The target is deoxyhypusine hydroxylase from a flowering plant of the Pentapetalae, and the sequence used may be just one domain of it. The site is a mostly helical surface, and the binder is a nanobody, numbered sequentially rather than by an antibody scheme.

Target sequence: MGSLDAATTTESGSNIEQFLGDRLLDRTLPISERFRALFSLRNLKGSAPRNALIHAIRDSSNLLAHEAAFALGQMQDYEAIPALAAVLNDLSLHPIVRHEAAEALGAIGLESSVPLLKNSLL

Starting nanobody: QVQLVESGGGLVQAGGSLRLSCAASGRLFATLDMAWFRQAPGKEREFVAAVLYNGRTYYADSVKGRFTISRDNAKNTVFLQMNSLKPEDTAVYYCAAGFIYEDPYDPDNFKYWGQGTQVTVSS

The two are predicted to dock like this:
């Protein structure tokens, strides 16, 4: 049984992603715990990890915000492109964060072509 | 750029109901936190309700149990169902979009604002 049926498991996965997003965005937590949530979210897929990281780009900690933008570039999630473009164009944000959004946009464009190149070489 | 357009306001008797809608343009809707604010004549704009990108909701104490906020990401629309309306609910209601970090009540969270829709509750 076990509380682990397909519906429960799906909700647990979604609940885990929501938990990690809540920790990432909780400014009362030690920054180290927020970074742990960031790195865990980076290894997941789907809209919940993406949207939590998008919110973190506007965090008051420029280092956390920079890492969130970097993580979105690493994840190769092209659904993040409109949000990263909005960050790049938001002149109220710190230049280091805006610069990393530009780098992430470039990484997503470049990384989206890598699977095709790998397949052709194999 | 996000553009927000409110609809559904009007005149209603006390105890009645209205449903406000806010249509959002652009590809950012699913990533945004959405809120309703209101402003009565001669008063400052005040928070009514919010629905975050992940579906979590917040309500001002004055509307809890009477108002329900919801969103439909497929239609880029946020709704405010207002029940048991009171004369003190009379105001211009504004749809807002932005990123809420800690305090949902702070209008500075919200970069995008609609033009507002009038709600008038008569006794």
């Amino acid at each position: 049984m076990g509380s682990l049926d397909a519906a429960t498991t799906t909700e647990s996965g979604s609940n885990i992603e929501q938990f990690l997003g809540d920790r990432l965005l909780d400014r009362t937590l030690p920054i180290s715990e927020r970074f742990r949530a960031l790195f865990s979210l980076r290894n997941l897929k789907g809209s919940a990890p993406r949207n939590a990281l998008i919110h973190a780009i506007r965090d008051s900690s420029n280092l956390l915000a920079h890492e969130a933008a970097f993580a979105l570039g690493q994840m190769q999630d092209y659904e993040a492109i409109p949000a990263l473009a909005a960050v790049l164009n938001d002149l109220s944000l710190h230049p280091i964060v805006r610069h990393e959004a530009a780098e992430a946009l470039g990484a997503i464009g470049l990384e989206s072509s890598v699977p095709l190149l790998k397949n052709s070489l194999l | 750029q996000v553009q927000l357009v409110e609809s559904g306001g009007g005149l209603v008797q006390a105890g009645g109901s209205l449903r406000l809608s806010c249509a959002a343009s652009g590809r950012l809707f699913a990533t945004l936190d959405m809120a309703w604010f209101r402003q009565a004549p001669g008063k400052e704009r005040e928070f009514v309700a919010a629905v975050l990108y992940n579906g979590r909701t917040y309500y001002a104490d004055s509307v809890k149990g009477r108002f329900t906020i919801s969103r439909d990401n497929a239609k880029n629309t946020v709704f405010l169902q207002m029940n048991s309306l009171k004369p003190e609910d009379t105001a211009v209601y504004y749809c807002a979009a932005g990123f809420i970090y800690e305090d949902p009540y702070d209008p500075d969270n919200f970069k995008y604002w609609g033009q507002g829709t009038q709600v008038t509750v008569s006794s």

All structures and binding effects here are predictions, not measurements, and may be mistaken.

At the outset, the nanobody's CDR1 loop rests Arg27 and Leu28 on target Pro82, Thr31 on target Asn51 and Ile54, and Asp33 on target His55. In CDR2, Tyr53 also meets His55, while Arg56 forms a salt bridge with target Asp22. CDR3 sets Phe99 and Tyr101 against target Arg58. Each round mutates the current lead, the best design so far, and is judged against it.

Model output for the first round, p.Thr31Ser: essentially unaltered binding. Serine keeps the hydroxyl, drops a methyl and still packs on target Asn51 and Ile54. The pose shifts, gaining a backbone hydrogen bond from binder Ala30 to Asn51 but losing some packing elsewhere. The starting design remains the current lead.

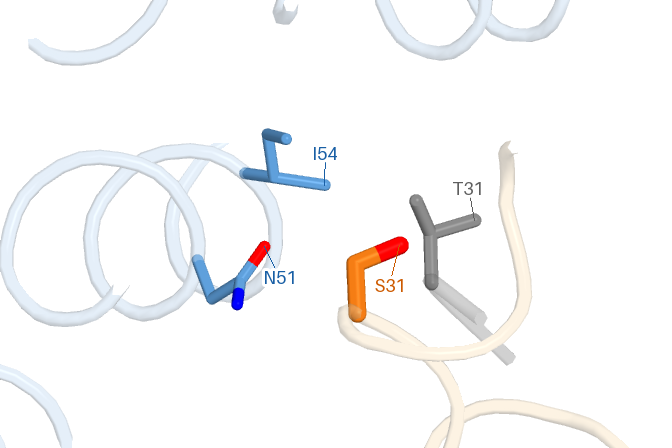
Here p.Thr31Ser sits beside target Asn51 and Ile54, with the old side chain gray, the new one orange and target residues blue. In every panel, a dashed line is a polar contact in that particular model; the text follows the consensus of the predictions, so the two can differ.

The predicted grip of the p.Tyr53Pro variant loosens drastically. The tyrosine packs on target Leu25, Asn51, Ala52 and His55, whereas with proline no reliable binding arrangement emerges. Proline probably cannot cover that patch, and may also distort CDR2. It is discarded.

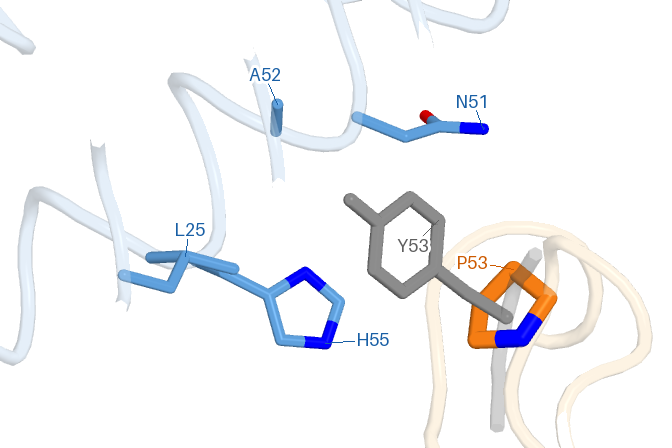
The p.Tyr53Pro variant is overlaid on the earlier pose, near target Leu25, Asn51, Ala52 and His55.

Next come p.Asn54Ser and p.Ile100Glu, with predicted affinity roughly maintained. Binder residue 54 only grazes the target before and after, and residue 100 gives up a marginal touch on target His55. Both appear peripheral, and neither mutation is kept.

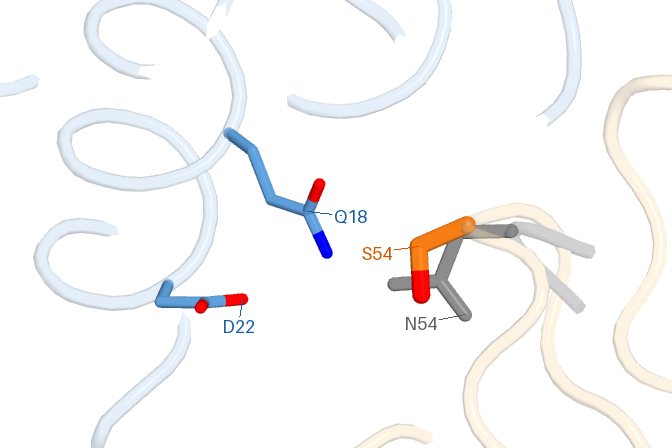
The p.Asn54Ser mutation is shown with target Gln18 and Asp22.

Consider p.Asn54Val, p.Arg56Gly and p.Tyr101Met, which together greatly worsen modelled binding. No convincing complex forms. Glycine cannot make the salt bridge to target Asp22, and methionine replaces a ring that packs on target Arg27, Arg58 and Asp59. The blame cannot be apportioned, and all three are dropped.

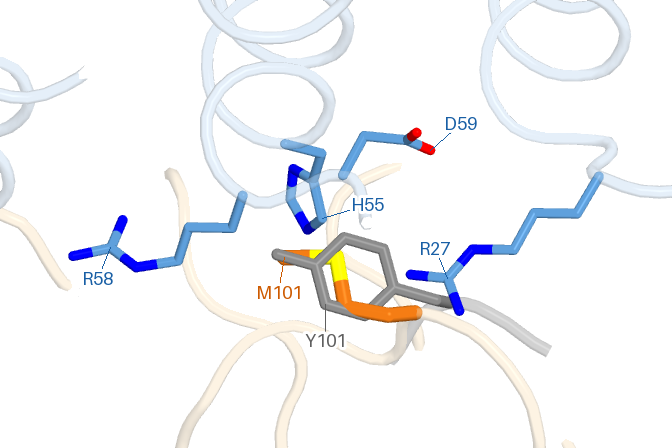
The p.Tyr101Met mutation is laid onto the earlier pose beside target Arg27, His55, Arg58 and Asp59.

Model output for p.Thr31Leu with p.Glu102Lys: severely impaired binding. The nanobody finds no dependable placement. Leucine may crowd target Asn51 and Ile54, while lysine puts a positive charge where glutamate lay against target Arg27. Either could be responsible, and the current lead stands.

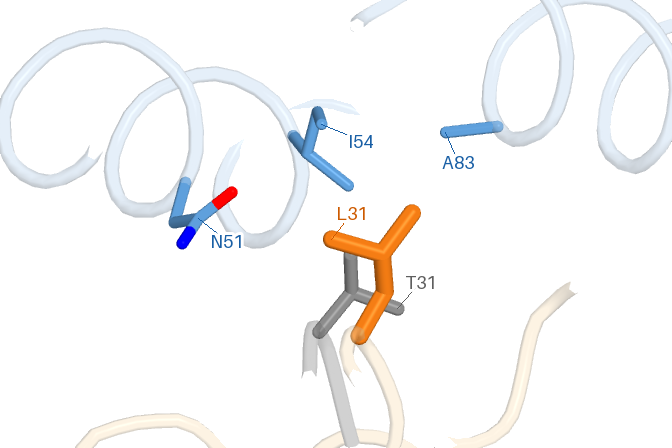
The p.Thr31Leu mutation appears with target Asn51, Ile54 and Ala83.

The computed grip of the variant carrying p.Thr31Ser and p.Tyr53Trp tightens. Ser31 now hydrogen-bonds to target Asn51, and tryptophan covers the same patch as tyrosine with a broader ring. Since serine alone was neutral, the gain probably comes from tryptophan or from the pairing. This becomes the current lead.

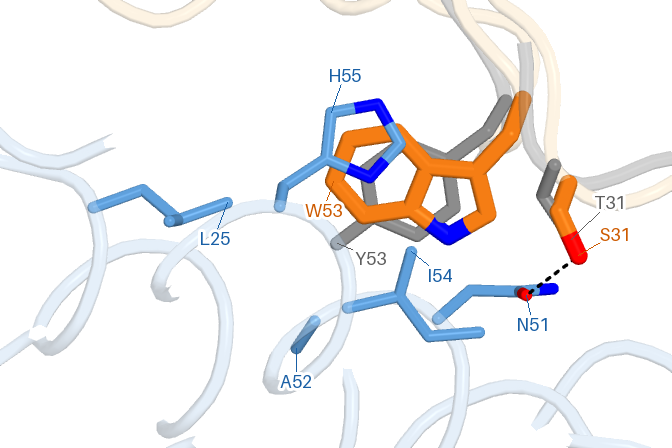
Both p.Tyr53Trp and p.Thr31Ser are shown among target Leu25, Asn51, Ala52, Ile54 and His55.

The next round brings p.Phe99Tyr, and predicted affinity worsens. Either ring packs on target Ile54, His55 and Arg58, but the pose moves and binder Ser31 loses its hydrogen bond to Asn51. The added hydroxyl may not fit these surroundings without displacing CDR1. Phenylalanine stays.

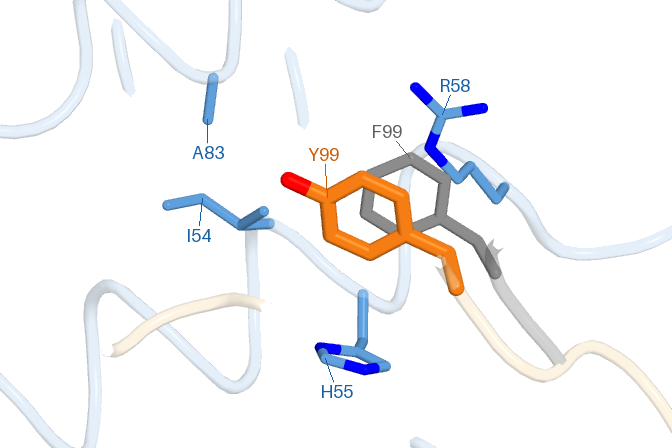
The p.Phe99Tyr mutation is drawn with target Ile54, His55, Arg58 and Ala83.

Consider p.Leu28Pro, which is expected to weaken binding sharply. Leucine makes hydrophobic contact with target Pro82 and Ala83, while the proline variant has no trustworthy pose. Lost packing, a constrained CDR1 backbone or both could explain this. The mutation is set aside.

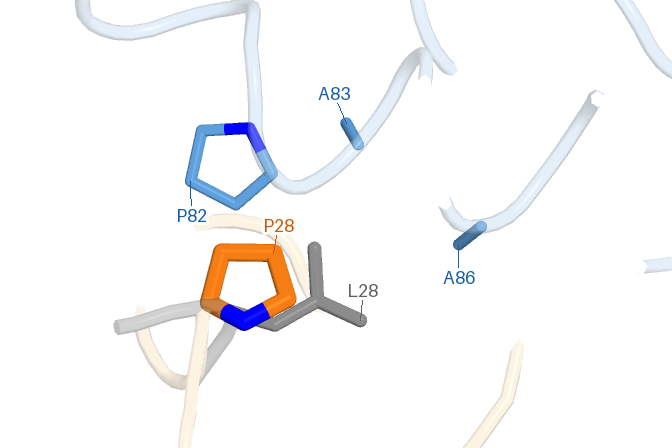
The p.Leu28Pro variant is superimposed on the earlier pose by target Pro82, Ala83 and Ala86.

Model output for p.Ala30Asp: improved binding. Alanine merely brushes target Asn51, whereas the aspartate residue hydrogen-bonds to it through the backbone. That bond needs no carboxylate, so the contacts only partly explain the gain. Asp30 joins the current lead.

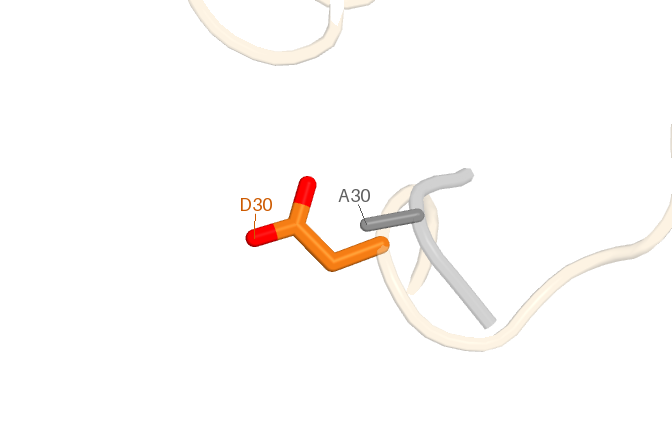
The p.Ala30Asp mutation is shown with no target residue near enough to draw.

With p.Leu28Ala and p.Ile100Gln, the predicted grip loosens greatly. Alanine keeps target Pro82 but loses Ala83, and glutamine stays marginal. Binder Asp30 gains a salt bridge to target Arg50, yet binder Phe99 leaves target His55 and Arg58 for Pro82. The lost central packing may outweigh the new charge pair. Neither mutation is retained.

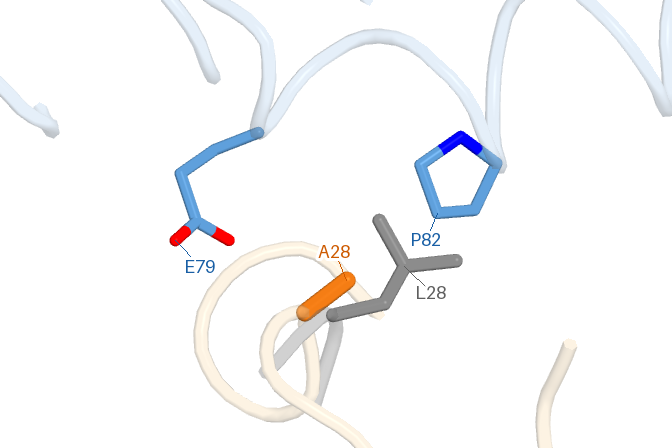
For p.Leu28Ala, the old binder is laid onto the new pose near target Glu79 and Pro82.

Now take p.Asp30Val with p.Trp53Leu: computed affinity falls steeply. No credible complex remains. Valine removes the recently acquired aspartate, and leucine offers target Asn51, Ala52 and His55 less surface than tryptophan, with no aromatic face. The effects cannot be separated, and both mutations are dropped.

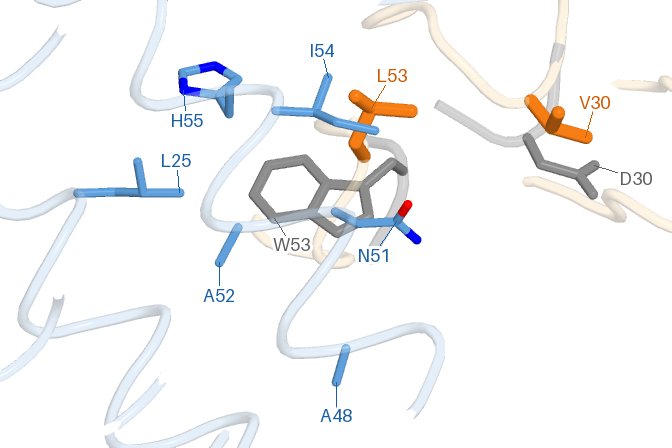
Together p.Trp53Leu and p.Asp30Val appear with target residues including Asn51, Ala52 and His55.

Consider p.Tyr58Lys, p.Tyr101Ser and p.Tyr105Ser, which jointly improve modelled binding. The pose shifts, and Lys58 reaches target Leu4, where tyrosine had no stable partner. Ser101 only skims target Arg58, on which its predecessor packed, and residue 105 stays clear of the target. These contacts do little to explain the result, but all three mutations enter the current lead.

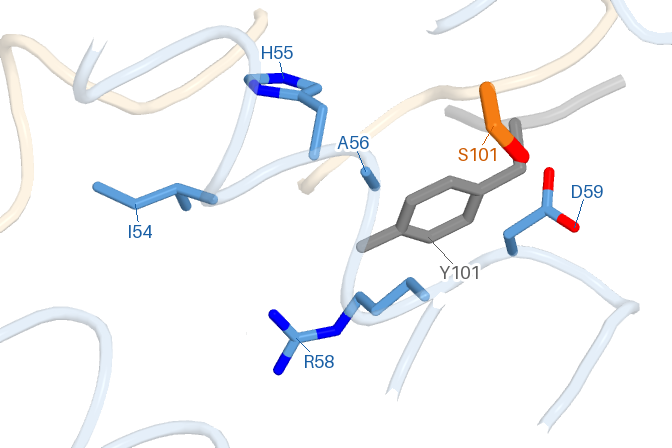
The p.Tyr101Ser mutation is shown near target residues including His55, Arg58 and Asp59.

Model output for p.Ser31Pro, p.Phe99Ile and p.Pro104Asn: much the same binding. Pro31 trades the hydrogen bond to target Asn51 for a backbone bond to His55, and Asn104 loses proline's contact with target Leu4. Ile99 still packs on target Ile54, His55 and Arg58, suggesting that a ring is not essential there. The current lead is unchanged.

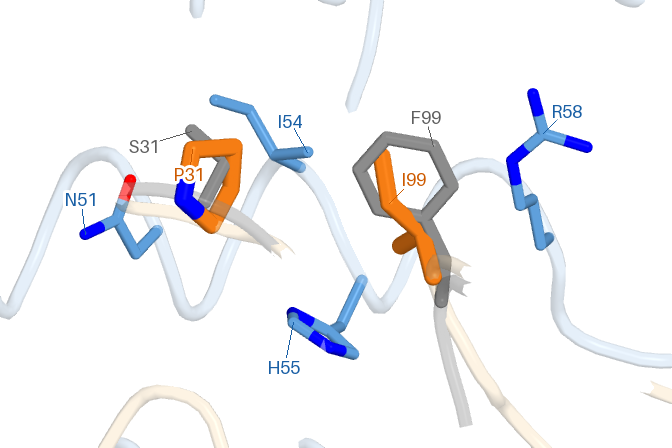
Here p.Phe99Ile and p.Ser31Pro are drawn with target Asn51, Ile54, His55 and Arg58.

The expected grip of the variant combining p.Asp30Ile, p.Ser31Ala and p.Phe99Leu loosens dramatically. Its placement is unresolved. Both polar side chains beside target Asn51 vanish just as the packing on Ile54 and Arg58 is altered, so no single cause can be named. None is carried forward.

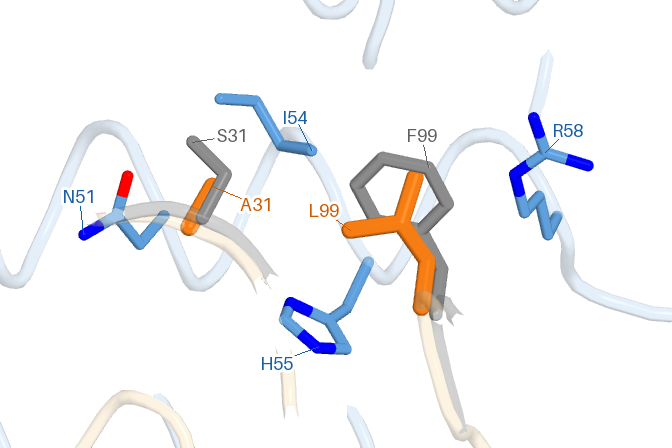
Both p.Phe99Leu and p.Ser31Ala appear with target Asn51, Ile54, His55 and Arg58.

For p.Ser31Asn, predicted affinity is far lower. Asparagine still hydrogen-bonds to target Asn51 but no longer packs on Ile54, and as the pose shifts, binder Asp30 loses its backbone bond. The position seems to need compactness more than polarity. Serine stays.

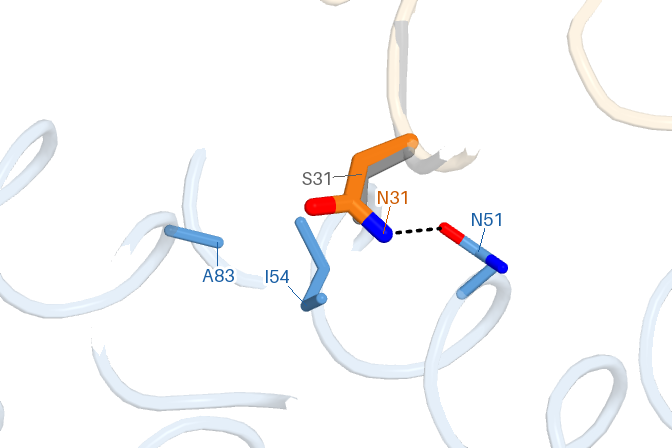
The p.Ser31Asn mutation is shown beside target Asn51, Ile54 and Ala83.

Consider p.Leu28Ala with p.Phe99Tyr, which improves computed binding. Ala28 withdraws from target Ala83 and Ala86, and Tyr99 takes them over, leaving His55 but keeping Ile54 and Arg58. Binder Asp30 adds a salt bridge to target Arg50 and another hydrogen bond to Asn51, while binder Arg27 moves from target Pro82 to Tyr78. Each mutation appeared earlier in a losing variant. Shrinking residue 28 plausibly makes room for the tyrosine, although the background has changed too. The pair joins the current lead.

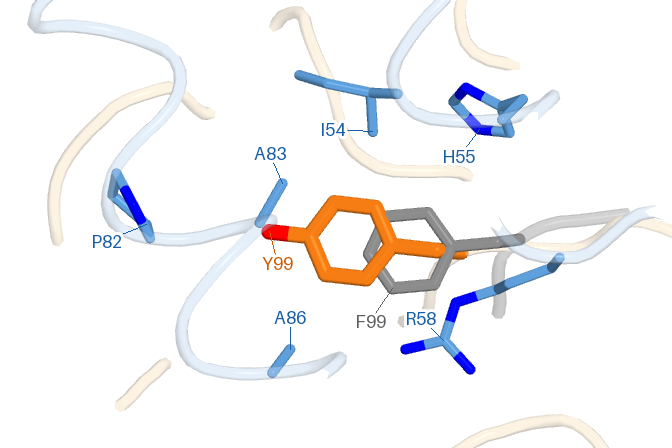
The p.Phe99Tyr mutation is drawn among target Ile54, His55, Arg58, Pro82, Ala83 and Ala86.

Model output for p.Arg27Lys with p.Trp53Gln: heavily impaired binding. No well-defined complex results. Lysine keeps the charge but lacks the flat guanidinium of the arginine that engages target Tyr78 and Glu79. Glutamine removes the ring that packs on and hydrogen-bonds to target His55. Either loss may matter, and neither mutation is kept.

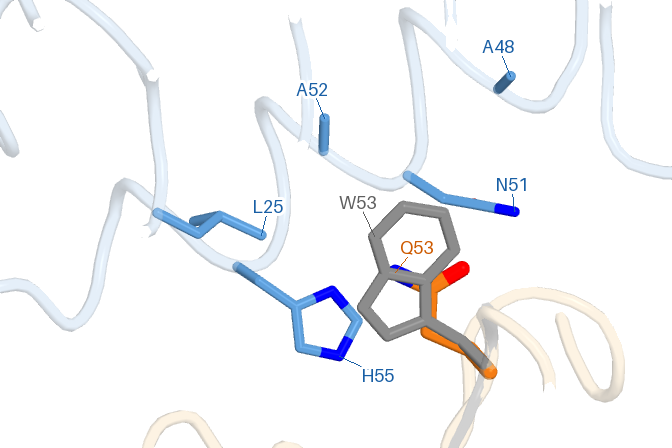
The p.Trp53Gln mutation is overlaid on the earlier pose near target Leu25, Ala48, Asn51, Ala52 and His55.

The best design overall carries p.Leu28Ala, p.Ala30Asp, p.Thr31Ser, p.Tyr53Trp, p.Tyr58Lys, p.Phe99Tyr, p.Tyr101Ser and p.Tyr105Ser. It is predicted to bind far better than the start, with a confidently modelled interface.

Final nanobody: QVQLVESGGGLVQAGGSLRLSCAASGRAFDSLDMAWFRQAPGKEREFVAAVLWNGRTKYADSVKGRFTISRDNAKNTVFLQMNSLKPEDTAVYYCAAGYISEDPSDPDNFKYWGQGTQVTVSS

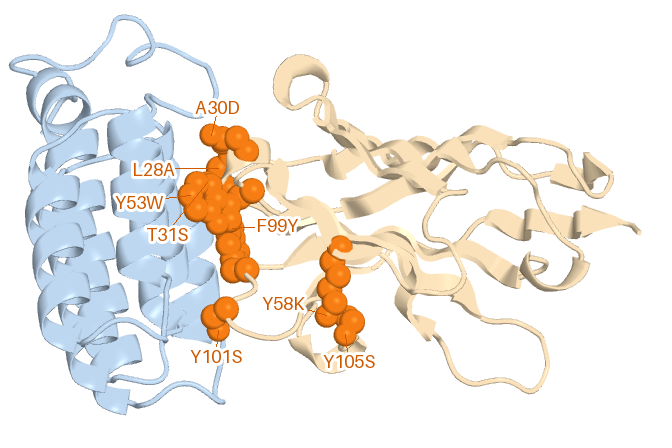
The whole final complex shows the target in pale blue, the binder in pale orange and the changed side chains as orange spheres.

The predictions favor a binder built around the target helix running from Arg50 to Arg58. They favor a large aromatic at binder position 53 over target Asn51, Ala52 and His55, a compact residue such as serine at 31, and aspartate at 30 to engage target Arg50 and Asn51. Position 99 suits a bulky, largely hydrophobic side chain against target Ile54 and Arg58, with tyrosine favored only alongside alanine at 28. Serine suffices at 101, where it bonds to the target's Arg58 backbone. Binder Arg27, Asp33 and Arg56 meet target Glu79, His55 and Asp22 respectively, though none is tested alone.

The predictions disfavor proline at binder positions 28 and 53 and asparagine at 31. Less certainly, because those mutations come in combinations, they also disfavor other nonaromatic residues at 53, branched hydrophobic residues at 30 and leucine at 31.